User: The target is large ribosomal subunit protein bL21, from Bacteria candidate phyla.

Target sequence: MSKYAIIETGGKQYRVEEGQPVITERLPDSQAGSKVAFDRVLVIGAEGKTKIGQPYVKGAKVSGTVAAEFKGEKIKVFKYKRKTRQARRRGHRQIYTKTLIQEIRG

Starting minibinder: EEREYTLRQMVDLVRKNKGKVSPEQRKNVRAIRNLYRELKEKGELSKLLSPDVTEEDLEVFEEYEDQ

A model of the two together, with the target as the first chain:
């Protein structure tokens, strides 16, 4: 049974599992092949045992390697923010990071 | 000095405070609530169960409302 965790990064929470990818909002200063670590671990679960931090589990670390950065689908035009008449900012696309989780330690 | 909660302790804390937890604890309760909902939907709730934590105990997280 593999470990899982809930991490916090960029103000959002993500469920991660060893050996599985996770998609987050863009991680600063990273690119494909970058090694990354997440120290803000809210929950760790393994084999029917669950640890919950206060707010973070001390000594916990989730590590992985960035597999890709990519743009999501275009966000639809803002339906009630039409204060301006200019045709700018069309098709904003959020950047995401795909990270392959390699180890959950804690 | 406690460094972490067990799931049992978190259930008791949320139940005792009727879902009114500190802002810092809110992150953890929300994380567990979301996990509970996902596992229940997938039929994998057994990942959270133990001799001292039953499915009834976990329902406290379903009723949790962000404040």
């Amino acid at each position: 049974m593999s470990k899982y965790a809930i991490i916090e990064t960029g103000g959002k929470q993500y469920r991660v599992e060893e050996g599985q990818p996770v998609i987050t909002e863009r991680l600063p200063d990273s690119q494909a092949g970058s090694k990354v670590a997440f120290d803000r671990v809210l929950v760790i679960g393994a084999e029917g045992k669950t640890k919950i931090g206060q707010p973070y589990v001390k000594g916990a670390k989730v590590s992985g390697t960035v597999a890709a950065e990519f743009k999501g689908e275009k966000i639809k035009v803002f339906k009630y923010k039409r204060k301006t008449r200019q045709a700018r900012r069309r098709g904003h696309r959020q950047i995401y990071t795909k990270t392959l989780i390699q180890e959950i330690r804690g | 000095e406690e460094r972490e909660y067990t799931l049992r302790q978190m259930v008791d804390l949320v139940r005792k405070n009727k879902g009114k937890v500190s802002p810092e604890q809110r992150k953890n309760v929300r994380a567990i609530r979301n996990l509970y909902r996902e596992l229940k939907e997938k039929g994998e709730l057994s990942k959270l169960l133990s001799p001292d934590v039953t499915e009834e105990d976990l329902e406290v997280f379903e009723e949790y409302e962000d404040q």

Advisor: All structures and outcomes here are computed predictions, with no experimental test of binding.

User: What happens with E2Q and I32L in the binder?

Advisor: The design ranks higher and becomes the parent, the base for further replacements. L32 lies against target V43 and I52, as isoleucine did, while binder L7 gains contact with I52. Q2 has no steady partner, so better hydrophobic fit is the likelier explanation.

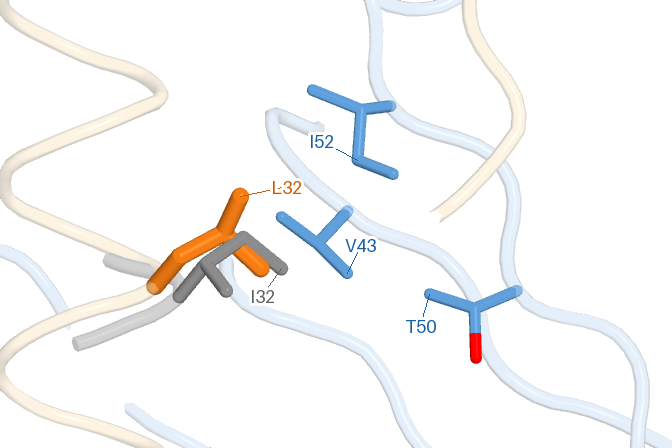
I32L beside target V43, T50 and I52, with the old side chain gray, the new orange and the target blue. The close-ups each come from a single predicted structure, whose polar contacts are dashed; the text counts only contacts that most of the models share.

User: What about L7K with L32I?

Advisor: This step ranks far lower. I32 retains target V43 and I52, but K7 keeps only T50 and loses I52. A charged lysine probably suits that nonpolar surface poorly.

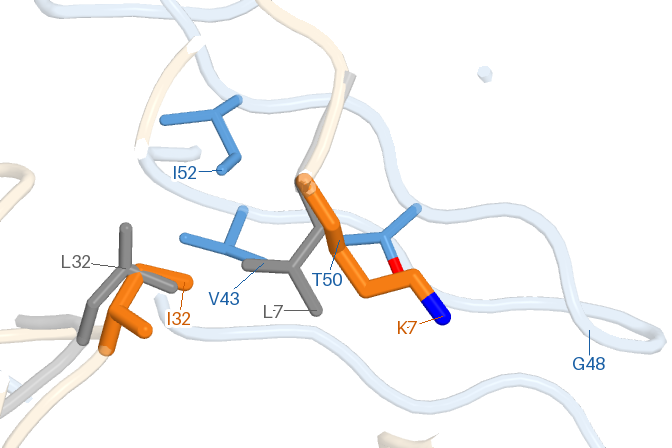
L7K and L32I near target V43, T50 and I52.

User: And E4F with K47N?

Advisor: The pair ranks far lower, with no reliable bound arrangement. In the parent, E4 forms a salt bridge with target K51, and K47 with target E17. Neither neutral replacement can, which may contribute.

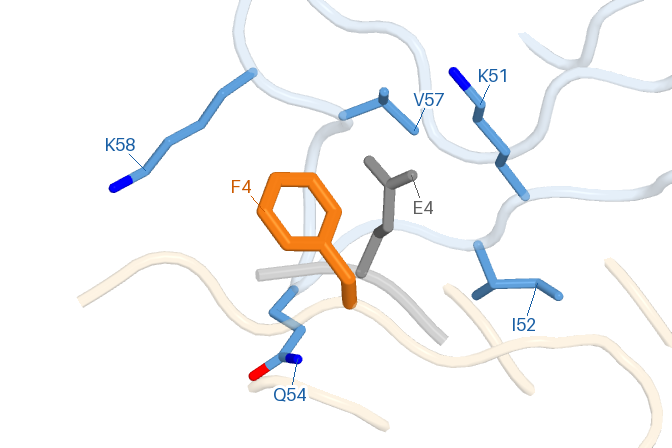
E4F laid onto the parent's pose, near target K51 and V57.

User: How do E1D, A31L and L35K fare?

Advisor: They rank far lower, and the binder's placement is uncertain. Leucine may crowd the spot where A31 grazes target I6, Q13, L42 and V43, while lysine brings charge to where L35 meets target Y4 and I6. E1 has no steady contact to lose.

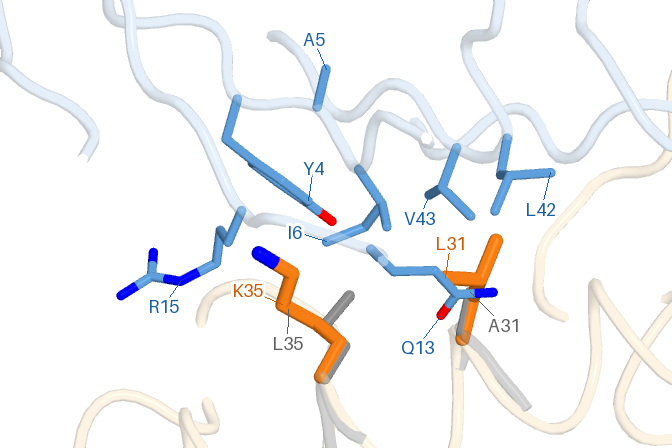
A31L and L35K on the parent's pose, near target Y4, I6 and L42.

User: What do E24Y, L35H and E38A do?

Advisor: The result ranks far lower. Y24 settles against target P55, and H35 keeps target Y4 and I6 while adding R15. However, A38 gives up the salt bridge to R15. That loss, or histidine's polarity, may outweigh the added contacts.

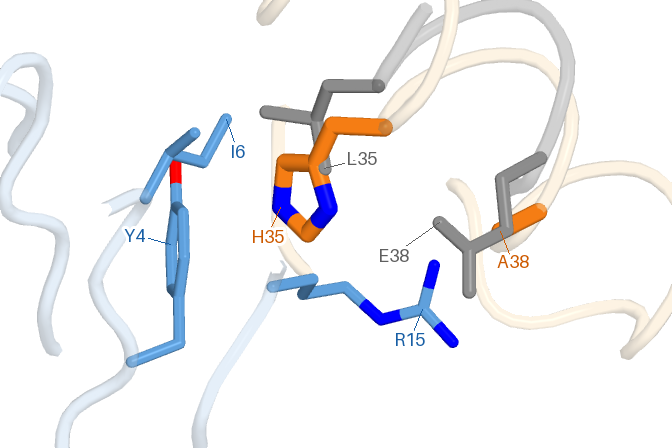
L35H and E38A beside target Y4, I6 and R15.

User: Suppose the replacements are E1R, A31K and E38R?

Advisor: That design ranks far lower and has no dependable pose. R38 would put a positive charge where E38 pairs with target R15, and K31 may be too long for alanine's space.

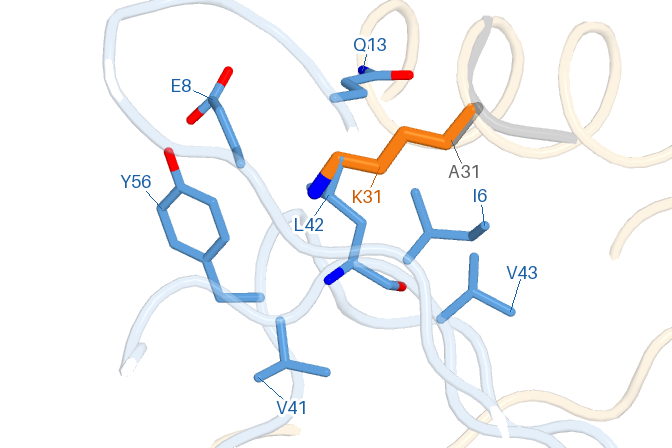
A31K on the parent's pose, near target I6, Q13 and L42.

User: What comes of E4Q, L39F and K47R?

Advisor: They rank higher, and all carry forward. Where L39 only brushed target R15, F39 rests against Y4 and R15, plausibly because a flat ring suits tyrosine and arginine. R47 keeps the salt bridge to target E17 and adds a hydrogen bond to the S2 backbone. Q4 still touches target K51, without the salt bridge.

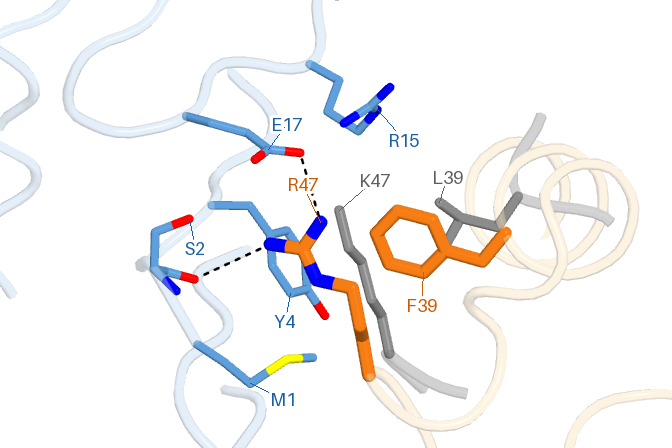
K47R and L39F beside target S2, Y4, R15 and E17.

User: How about R3N, L35I and S50L?

Advisor: These rank far lower than the new parent, without a reliable pose. R3 and S50 have only glancing contacts, whereas L35 sits against target Y4, I6 and R15. Isoleucine branches nearer the backbone and may fit badly there.

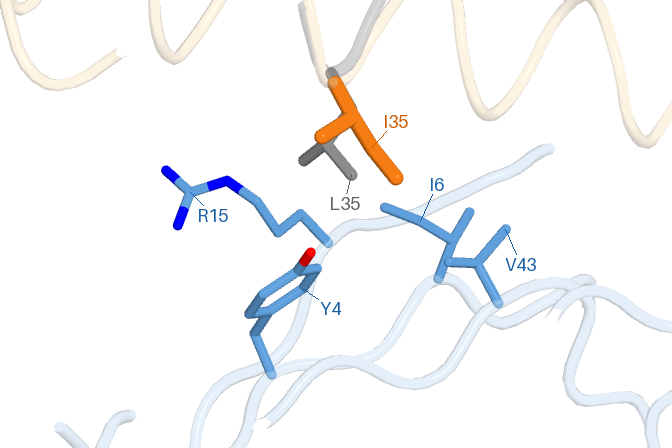
L35I on the parent's pose, near target Y4, I6 and R15.

User: And E24F, E38A and F39A?

Advisor: This step ranks lower. F24 only skims target P55, as glutamate did. The alanines remove the salt bridge to target R15 and the ring against Y4 and R15, apparently costing more than binder A31 gains at target Q13 and L42.

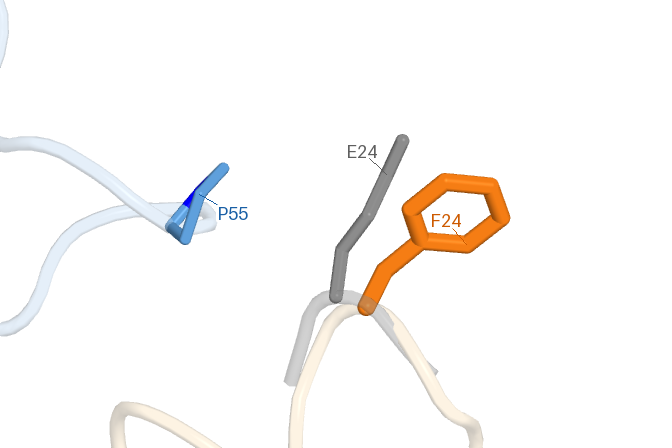
E24F beside target P55.

User: Where do K27L and R47K land?

Advisor: They rank lower. L27 picks up target P55 and keeps a backbone hydrogen bond to Q13, but loses the E8 salt bridge, the Y56 hydrogen bond and the L42 contact. K47 still pairs with target E17 but no longer bonds to the S2 backbone.

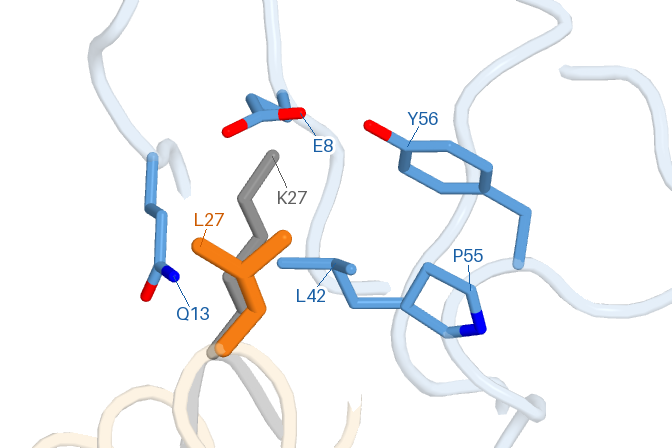
K27L among target E8, Q13, L42, P55 and Y56.

User: What about Q2P, K18R and Q25L?

Advisor: The combination ranks higher and is the next parent. L25 leans on target Q54, where glutamine had no steady contact. P2 grazes Q54 and might stiffen the binder's loop, while R18 has no steady partner. Binder L35 loses contact with target R15.

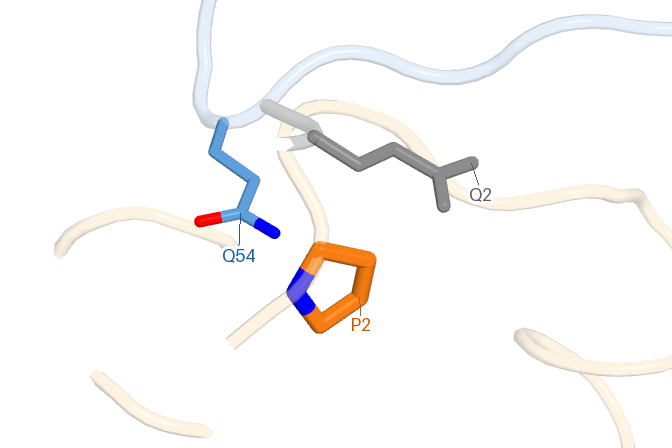
Q2P beside target Q54.

User: How do T6Y, N28T and R47Y compare?

Advisor: They rank far lower, leaving the placement unresolved. Threonine may not reproduce N28's hydrogen bonds to the target backbone at L42, G53 and P55, and Y47 cannot form the salt bridge to target E17. The parent's T6 makes only faint contact.

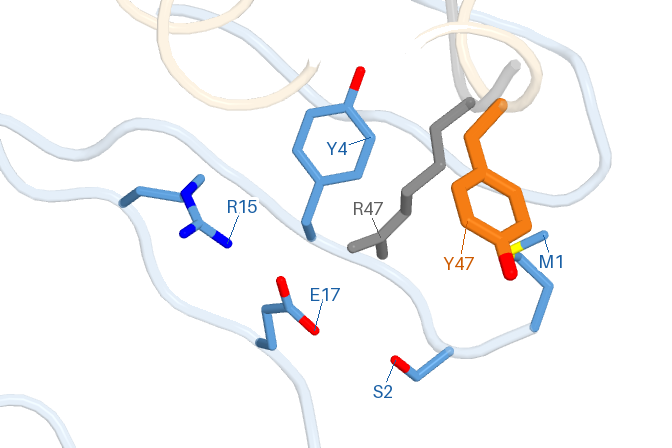
R47Y on the parent's pose, near target M1, S2 and E17.

User: And P2D, L25K and R47N?

Advisor: This design also ranks far lower, with no trustworthy pose. L25's packing on target Q54 and R47's contacts with target M1, S2 and E17 are at stake, but the cause cannot be separated.

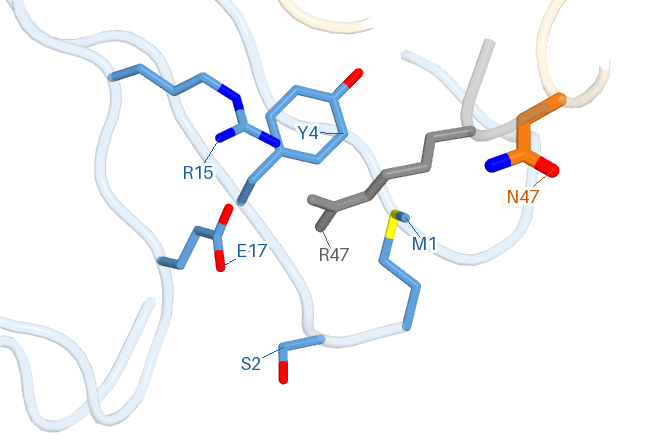
R47N near target M1, S2 and E17.

User: What happens with P2V, N28T and R47K?

Advisor: The step ranks far lower. T28 makes none of asparagine's hydrogen bonds to the target backbone, a likely cost. K47 keeps target E17 and adds a backbone hydrogen bond with Y4, but loses M1 and S2. V2 has no steady contact.

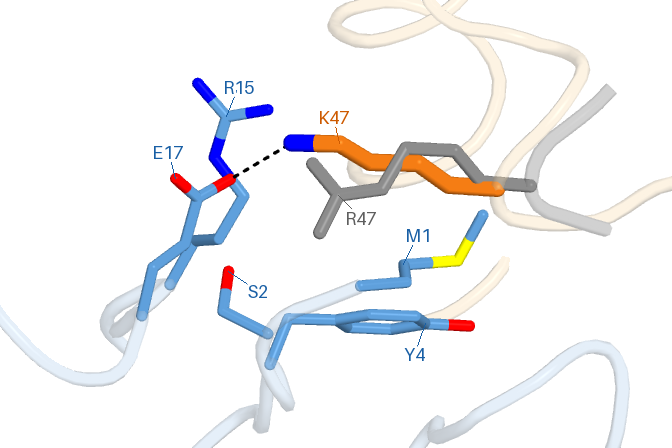
R47K near target M1, S2, Y4 and E17.

User: What do L35H, E38F and F39P give?

Advisor: Together they rank far lower. H35 gains hydrogen bonds to target R15, and binder E44 takes over the salt bridge that F38 loses. But P39 abandons the packing on target Y4 and R15, and proline may distort the helix.

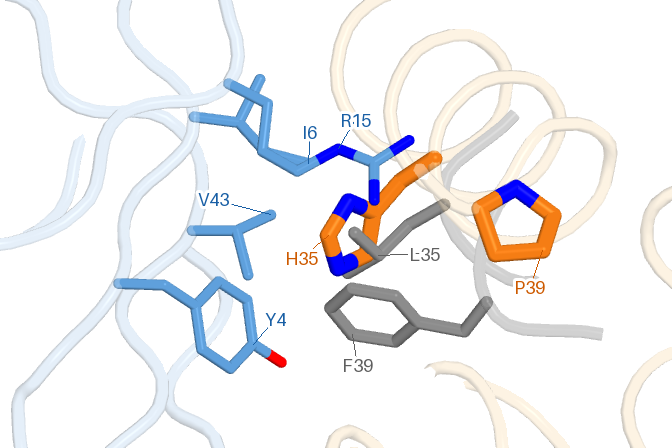
L35H and F39P beside target Y4, I6 and R15.

User: How about Y5R, L32I and F39L?

Advisor: That set ranks far lower. R5 preserves tyrosine's contacts with target I52 and Q54. I32 loses target V43, and L39 leaves target Y4 and hardly reaches R15, so poorer packing is a plausible cause.

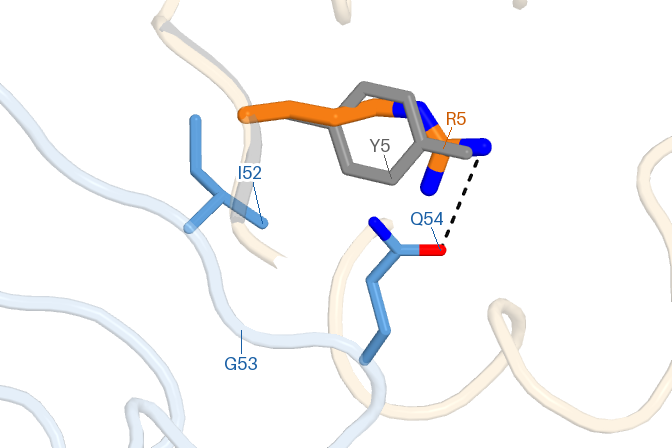
Y5R beside target I52, G53 and Q54.

User: And P2E, Q4E and F39L?

Advisor: These rank lower. L39 again fails to replace the ring against target Y4 and R15. E4 slips to a faint contact with target K51 despite their opposite charges, and E2 finds no steady partner.

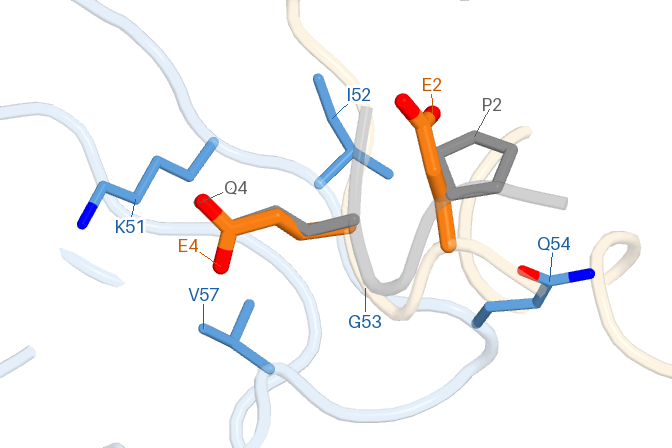
Q4E and P2E near target K51, Q54 and V57.

User: What does P2Y with R47I do?

Advisor: It ranks far lower. I47 touches target M1 and Y4 and makes a backbone hydrogen bond with G48, but this seemingly cannot offset losing the bonds to S2 and E17. Y2 makes no lasting contact.

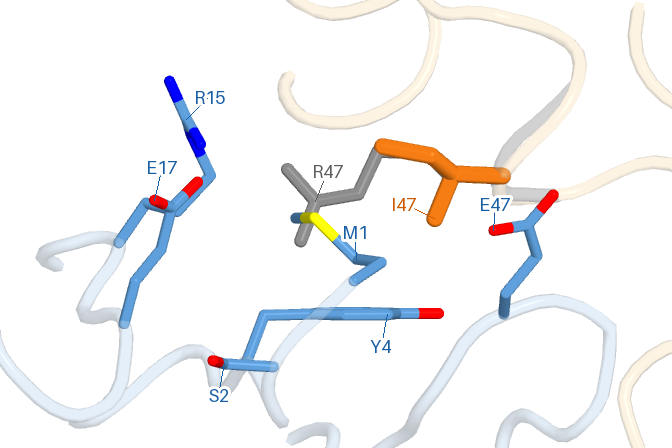
R47I near target M1, S2, Y4 and E17.

User: How do Q4E, K27L and N28T fare?

Advisor: They rank far lower. E4 stays against target K51, but L27 touches target E8 without a salt bridge. T28 keeps the hydrogen bond to the target backbone at P55 and loses those at L42 and G53.

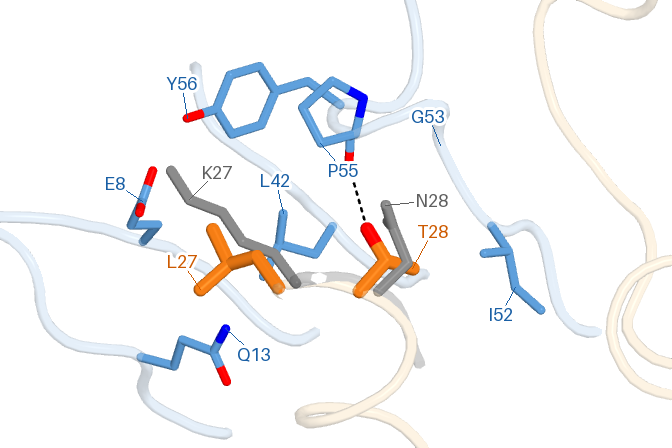
K27L and N28T among target E8, L42, G53 and P55.

User: Which design is best overall?

Advisor: The one carrying E2P, E4Q, K18R, Q25L, I32L, L39F and K47R ranks far higher than the start, with a confidently predicted interface.

Final sequence: EPRQYTLRQMVDLVRKNRGKVSPELRKNVRALRNLYREFKEKGELSRLLSPDVTEEDLEVFEEYEDQ

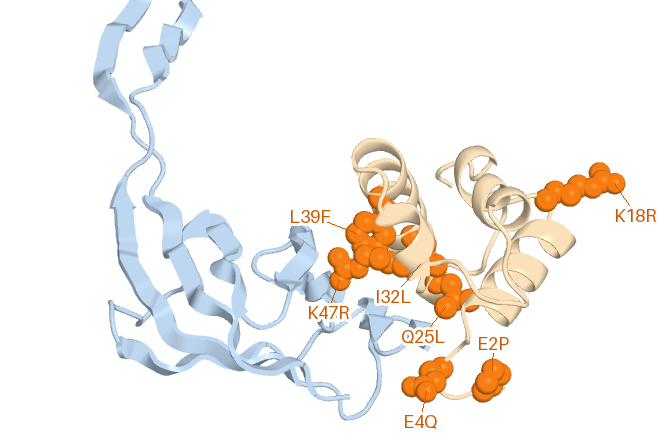
The final complex, with the target pale blue, the binder pale orange and changed side chains as orange spheres.

User: What does this target want from a binder?

Advisor: Replacements come in groups here, so individual preferences are inferences. The predictions favor leucines at binder positions 7 and 32, joining M10 around target I52, with L25 on target Q54 and L35 on target Y4. They also favor an aromatic F39 against target Y4 and R15.

Among polar contacts, they favor N28 bonding to the target backbone, position 5 pairing backbones with target I52, and salt bridges from binder K27, E38 and R47 to target E8, R15 and E17, respectively. They argue against removing those charges, and against lysine at 7, threonine at 28, bulk at 31, polar residues or isoleucine at 35, and smaller side chains at 39.